# Nanobody mutations against Syd

The target is Syd, a protein that interacts with the membrane channel subunit SecY. Its binding site spans strands, helices and loops, mixing acidic residues with aromatic and aliphatic patches.

Target sequence: MEIKKELERYFKELMNVWETKYGTYPKVPWDAEMDPLLYLSNPDEEGYVYWKPVEKNKIDNFIEIQKELSMNIHDAIKEYFNSYWFLDIQGFYGIRLVTLEPVEPNKSIVEFIRIMKRYEESQGREFRYIQIGFVSPEDMALIFDNETGQILIENFETEEKEFFANSLVELINNLTVEQR

Starting nanobody: DVQLVESGGGLVQAGGSLRLSCAASGFTLLRYYMYWGRQAPGKGREWVSGIRRYDGGTAYASSVKGRFTISRDNAKNTLYLQMNNLKPEDTALYYCAKNPTGYSSWILDEPYVYWGQGTQVTVSS

Co-folded model of the target and the binder:
Amino acid sequence: MEIKKELERYFKELMNVWETKYGTYPKVPWDAEMDPLLYLSNPDEEGYVYWKPVEKNKIDNFIEIQKELSMNIHDAIKEYFNSYWFLDIQGFYGIRLVTLEPVEPNKSIVEFIRIMKRYEESQGREFRYIQIGFVSPEDMALIFDNETGQILIENFETEEKEFFANSLVELINNLTVEQR
Amino acid sequence: DVQLVESGGGLVQAGGSLRLSCAASGFTLLRYYMYWGRQAPGKGREWVSGIRRYDGGTAYASSVKGRFTISRDNAKNTLYLQMNNLKPEDTALYYCAKNPTGYSSWILDEPYVYWGQGTQVTVSS
Repeated sequence: MEIKKELERYFKELMNVWETKYGTYPKVPWDAEMDPLLYLSNPDEEGYVYWKPVEKNKIDNFIEIQKELSMNIHDAIKEYFNSYWFLDIQGFYGIRLVTLEPVEPNKSIVEFIRIMKRYEESQGREFRYIQIGFVSPEDMALIFDNETGQILIENFETEEKEFFANSLVELINNLTVEQR
Repeated sequence: DVQLVESGGGLVQAGGSLRLSCAASGFTLLRYYMYWGRQAPGKGREWVSGIRRYDGGTAYASSVKGRFTISRDNAKNTLYLQMNNLKPEDTALYYCAKNPTGYSSWILDEPYVYWGQGTQVTVSS
């Protein structure tokens, strides 16, 4: 509920900024294979379509993936992926630009986690951190510590990790569409 | 250092094929949304095709769907664009890009999207 509330706040701000600056909803390149649930229009002459977030009515169940992986998935991750369907979150957290993982109708969160686990293990690493986006300008992975609920950033070249935020709720609460 | 180096462009007759490559260094290609874009003379940038991080889901602009195929080789850290049945209107500078979300035109205007230098494709009639 707290994550869902913060996402709602962010999306209202996003819609307001786009309306103020452009007089439109946010737009993305049209994808004919995307479930049109999020689309508000047919593609324009340049191949773009308007979209908006949609509240998610069906709740993904993590019971089977947790058994398969022999691990618990943190409740914050479950709430994040069960709150809204959406394509883009990109916002400012202080001076840093944060990009978060979209939640698309066409894609399985379960399969996303499974593939991520396989990749981490192929690199000789324990699967503990769920990558949920990245941070600019440092160009680092934004990762969720599934054991503690904290948010870290990771340098891809050195694999050094640095504390970023206390929780996913705090991260989203402090995201703004425009830097102020 | 993050670097994207495109190759494989050239002159080809209409109906022909080319395969573009984008060698990535300084980051793991699998962890990012990657895409091909193009810019024809006197026109703006056009998104062509993207491939999602991890799960490898692909998407295509309507103008190229069925003719172009995006793929990646994670072991070589290289992105590919197979272009078949080329048309004169496909003539452009083709570049690969590293984009966190891959879907928003708003993001395409942001200073944090990395682009390669591009490789020229010219399709003669």

Every structure and outcome here is a computed estimate, and none is a measurement. Numbering runs sequentially along each chain, not by an antibody scheme. Each round mutates the current lead, the best nanobody so far.

## Round 1: T28→Y

Q: Would swapping the starting design for the T28→Y variant improve predicted binding?

A: No, it is a large setback. T28 in CDR1 rests against Syd's Y119, and with tyrosine there is no reliable binding pose. The ring may be too bulky for this spot.

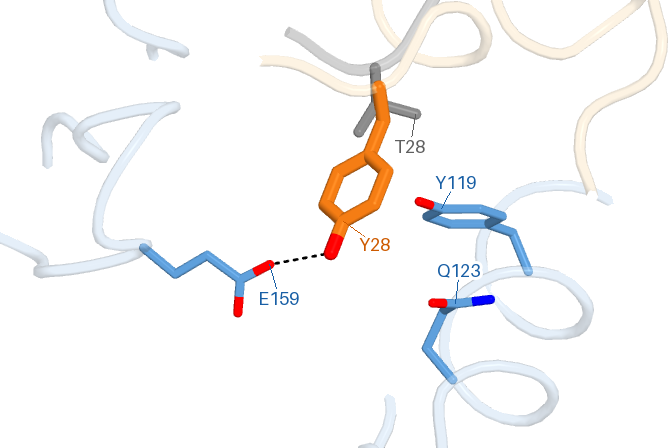
T28→Y near Syd's Y119 and Q123, with the old side chain gray, the new one orange and target residues blue. Each close-up shows one of several predicted models, with close polar atoms joined by dashes; the description keeps to bonds found in a majority of the models.

## Round 2: R52→N

Q: Up, down, or flat: predicted binding after R52→N?

A: Far down. R52 in CDR2 forms a salt bridge with Syd's E104, and the variant fails to dock convincingly. Short, neutral asparagine probably cannot replace that pairing.

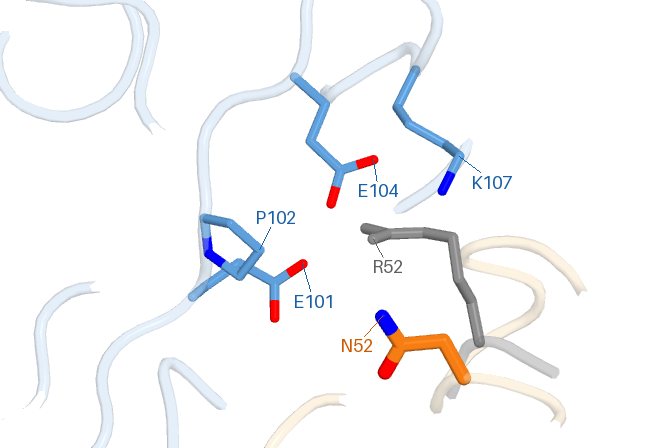
R52→N near Syd's E101, E104 and K107.

## Round 3: R53→M

Q: In which direction does R53→M shift predicted affinity?

A: Sharply downward. This CDR2 arginine pairs with Syd's E101, and without it the nanobody's placement becomes uncertain. Methionine keeps much of the length, which suggests that the charged tip matters.

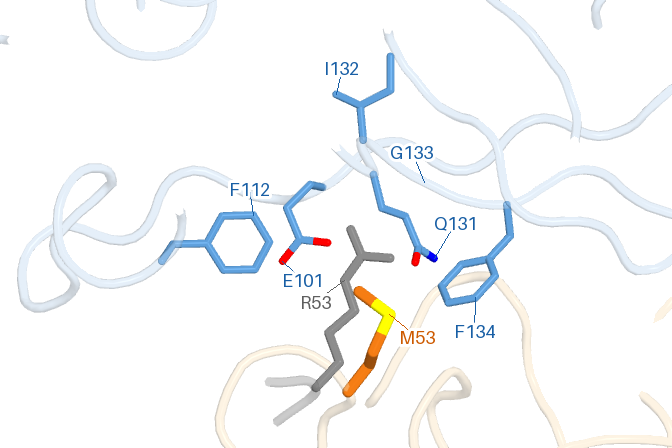
R53→M near Syd's E101, F112 and F134.

## Round 4: Y54→N

Q: Could you tell me whether Y54→N is expected to weaken binding?

A: Yes, greatly. Y54 in CDR2 nestles against Syd's F112, I115 and M116 and hydrogen-bonds to Q131. Asparagine yields no dependable pose, probably because a small polar group covers this greasy patch poorly.

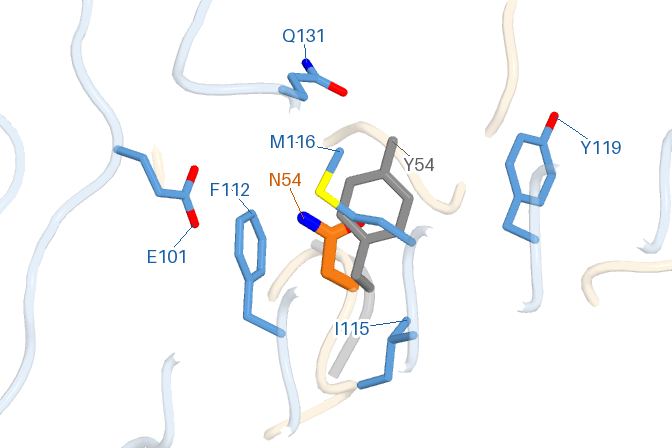
Y54→N near Syd's F112, I115, M116 and Q131.

## Round 5: L108→M

Q: Would replacing the current lead with the L108→M variant improve modelled binding?

A: No, it is a lateral change, and leucine stays. Neither hydrophobic side chain holds a steady contact with Syd from this CDR3 position. Elsewhere, the binder's Y103 gains contact with Syd's P29, while its S104 loses a hydrogen bond to Syd's D88.

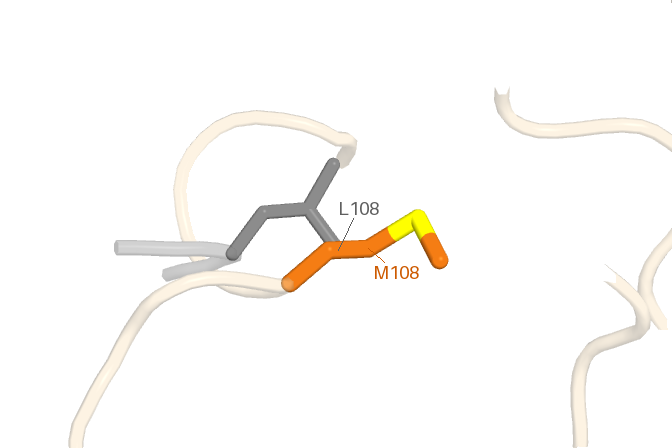
L108→M, with the old binder laid onto the new pose and no target residue close enough to draw.

## Round 6: R52→L

Q: Is computed binding up, down, or flat after R52→L?

A: Steeply down. Leucine cannot form the salt bridge to Syd's E104, and no trustworthy pose emerges. Polar and greasy replacements both fare badly, pointing to arginine's charge and reach.

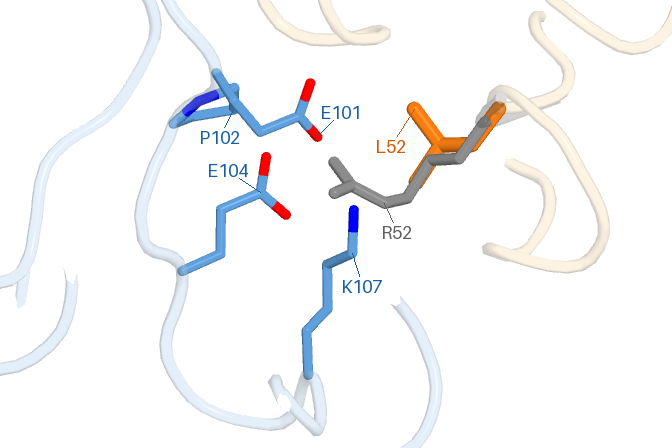
R52→L near Syd's P102, E104 and K107.

## Round 7: E110→D

Q: Which way do you predict E110→D moves affinity?

A: Upward; affinity likely rises, and this becomes the current lead. E110 in CDR3 only grazes Syd's Q90, and the shorter aspartate brushes Q90 and L97, which hardly explains the gain. The benefit may be indirect: the binder's D55 gains a salt bridge with Syd's K107.

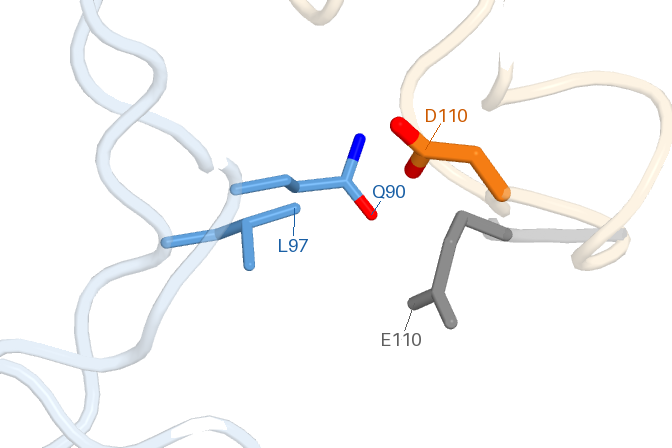
E110→D near Syd's Q90 and L97.

## Round 8: Y32→F

Q: Might Y32→F make this a weaker binder?

A: It is predicted to be stronger, in fact, and F32 is carried forward. Both rings lie against Syd's F134 and F156 from CDR1, but phenylalanine gives up a hydrogen bond to Syd's D139. This aromatic patch seems to prefer a nonpolar partner.

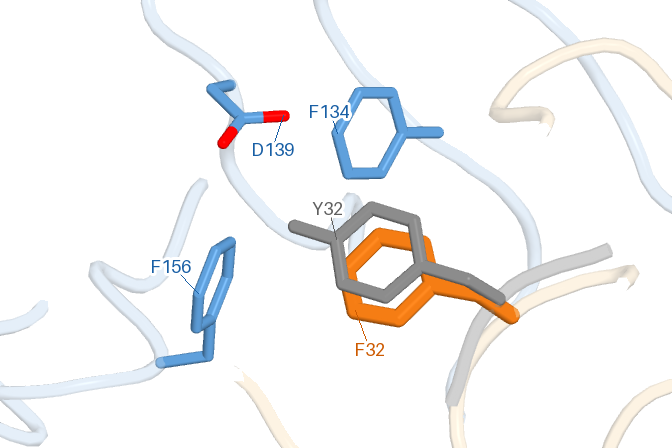
Y32→F near Syd's F134, D139 and F156.

## Round 9: Y112→R

Q: Would adopting Y112→R improve predicted binding?

A: No, it is a major setback. Y112 in CDR3 covers Syd's L97, S136 and P137, whereas arginine keeps only L97. A flexible, charged chain probably fits this surface less well than a broad ring.

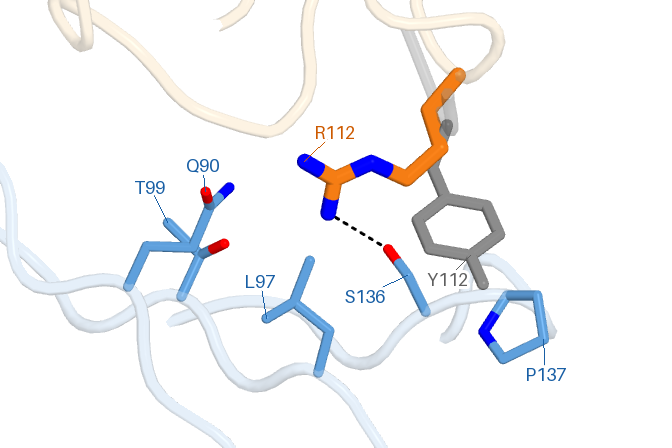
Y112→R near Syd's L97, S136 and P137.

## Round 10: L30→S

Q: Up, down, or flat: expected binding after L30→S?

A: Down by a lot. L30 in CDR1 leans on Syd's Y119, and the serine variant has no credible pose. Serine is presumably too small and polar to cover that ring.

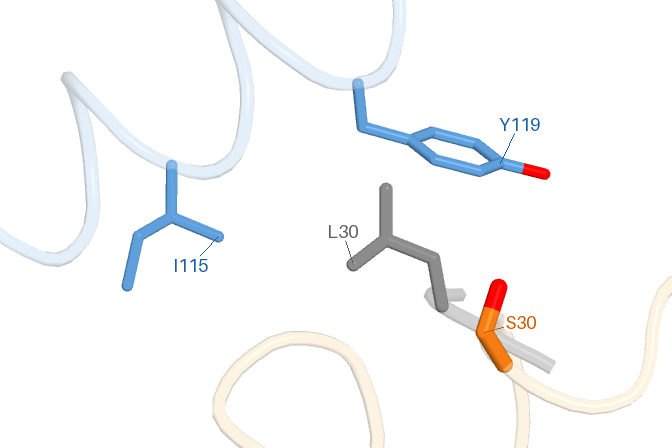
L30→S near Syd's I115 and Y119.

## Round 11: R52→H, R53→H and D55→G

Q: In which direction do R52→H, R53→H and D55→G together shift predicted affinity?

A: Far downward. The original CDR2 residues form salt bridges with Syd's E104, E101 and K107, respectively, and the variant cannot be placed reliably. Glycine and mostly neutral histidines likely forfeit those pairings, though no single mutation can be blamed.

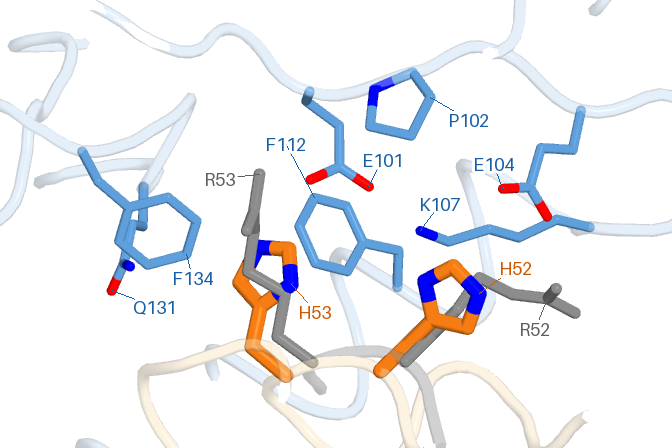
R52→H and R53→H near Syd's E101, E104 and K107.

## Round 12: F27→L

Q: Could you say whether F27→L weakens modelled binding?

A: Yes, it does. Neither residue touches Syd steadily, so direct contacts do not explain the drop. The ring may help shape CDR1, and farther away the binder's D55 loses its bridge to Syd's K107.

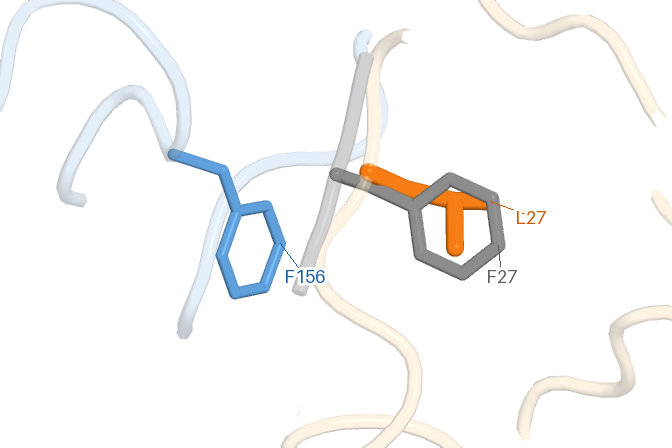
F27→L near Syd's F156.

## Round 13: Y112→L

Q: Would trading the current lead for the Y112→L variant improve computed binding?

A: No, it is a setback. Leucine still meets Syd's S136 and P137 but loses L97. Like arginine, it covers only part of the surface, suggesting that tyrosine's breadth matters.

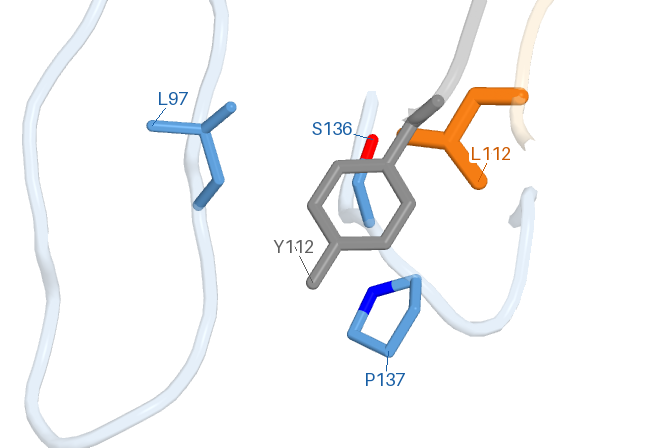
Y112→L near Syd's L97, S136 and P137.

## Round 14: D110→S

Q: Is predicted binding up, down, or flat after D110→S?

A: Flat, so aspartate stays. In the current lead, D110 hydrogen-bonds to Syd's Q90, while serine makes no lasting contact. Neither that bond nor the negative charge appears essential.

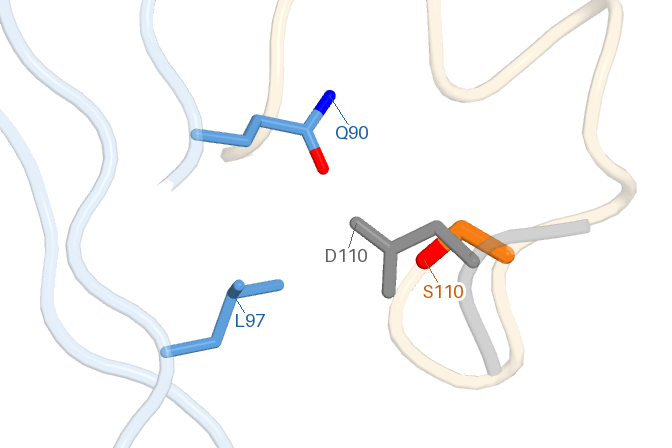
D110→S near Syd's Q90 and L97.

## Round 15: L30→I, R31→N and Y112→L

Q: Which way do L30→I, R31→N and Y112→L together move expected affinity?

A: Sharply downward, leaving no convincing pose. In the current lead, L30 and R31 both touch Syd's Y119, and R31 also hydrogen-bonds to Syd's Q131 and pairs with its E154. Losing that charge may compound the cost of Y112→L seen alone, but the two CDR1 mutations are not tested separately.

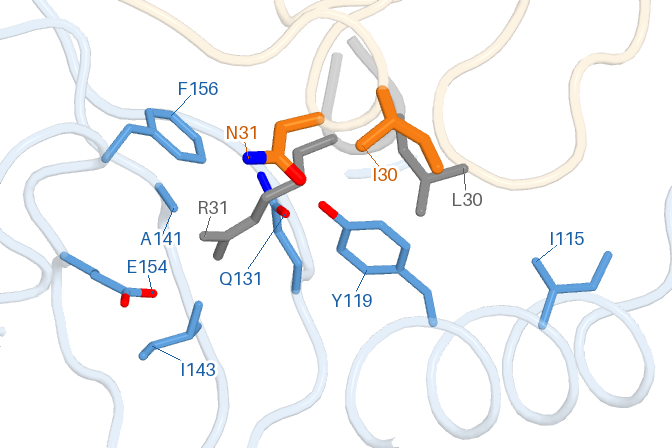
L30→I and R31→N near Syd's Y119, Q131 and E154.

## Round 16: T28→Y

Q: Might T28→Y, applied to the current lead, make it a weaker binder?

A: Yes, it is predicted to be much weaker. Threonine sits against Syd's Y119, while tyrosine merely skims Y119 and Q123. The binder's Y60 also loses its contacts with Syd's D31, A32 and E33, hinting that the added bulk shifts the whole nanobody.

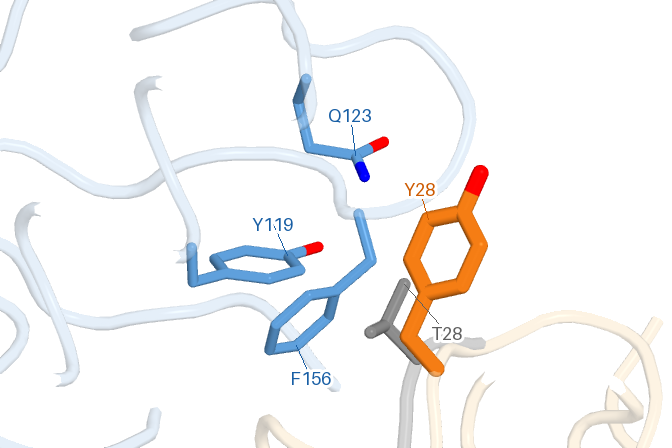
T28→Y near Syd's Y119, Q123 and F156.

## Round 17: F32→V, Y54→L and T101→G

Q: Would switching to the variant with F32→V, Y54→L and T101→G improve predicted binding?

A: Yes, it is an improvement and becomes the current lead. V32 keeps contact with Syd's F134 and F156. L54 retains Syd's F112, M116 and Y119 but loses I115 and Q131. In CDR3, T101 rests on Syd's Q90 and T99, whereas glycine only brushes D88 and T99.

The binder's Y33 now hydrogen-bonds to Syd's E101 and touches its F134. Smaller side chains may let the loops settle differently, but this round credits no individual mutation.

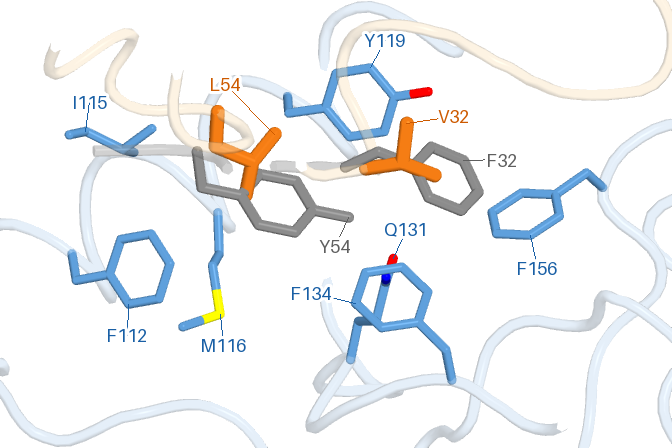
F32→V and Y54→L near Syd's F112, M116, F134 and F156.

## Round 18: L54→Y

Q: Up, down, or flat: modelled binding after L54→Y?

A: Flat, and leucine stays. Tyrosine regains Syd's I115 and the hydrogen bond to Q131, while the binder's Y33 loses its bond to Syd's E101. Either side chain apparently covers the patch well enough, so the previous gain probably comes from F32→V, T101→G or both.

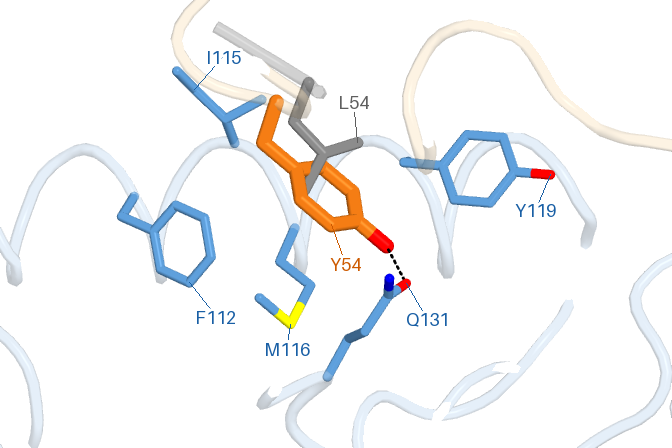
L54→Y near Syd's F112, I115, M116 and Q131.

## The final design

The best design overall comes from round 17 and is predicted to bind far better than the start. It carries Y32→V, Y54→L, T101→G and E110→D.

Final sequence: DVQLVESGGGLVQAGGSLRLSCAASGFTLLRVYMYWGRQAPGKGREWVSGIRRLDGGTAYASSVKGRFTISRDNAKNTLYLQMNNLKPEDTALYYCAKNPGGYSSWILDDPYVYWGQGTQVTVSS

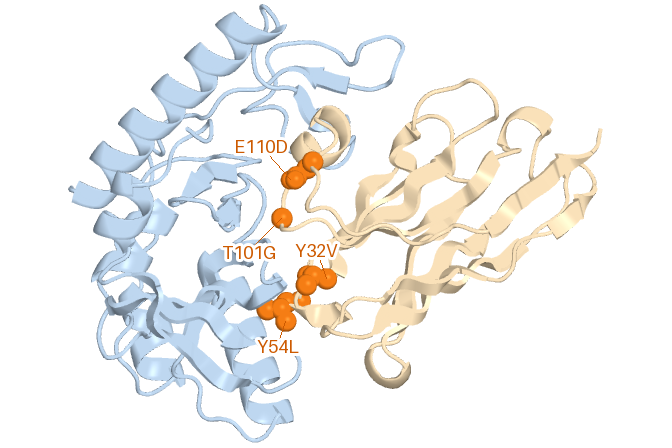
The final complex, with Syd pale blue, the nanobody pale orange and side chains that differ from the start as orange spheres.

## What Syd wants from a binder

The predictions favor long, positive side chains facing Syd's acids: the binder's R52 at E104, R53 at E101 and, less certainly, R31 at E154. A salt bridge from the binder's D55 to Syd's K107 also accompanies the better designs.

They favor hydrophobic cover too: leucine at binder position 30 against Syd's Y119, leucine or tyrosine at 54 against F112 and M116, and a nonpolar residue at 32 against F134 and F156. Tyrosine at binder position 112 best spans Syd's L97, S136 and P137. At 110, a short aspartate or serine serves about equally well.

The changes to avoid in the binder, by these predictions, are bulky tyrosine at 28, small polar residues at 30 or 54, neutral replacements for R52 or R53, and removing the rings of F27 or Y112.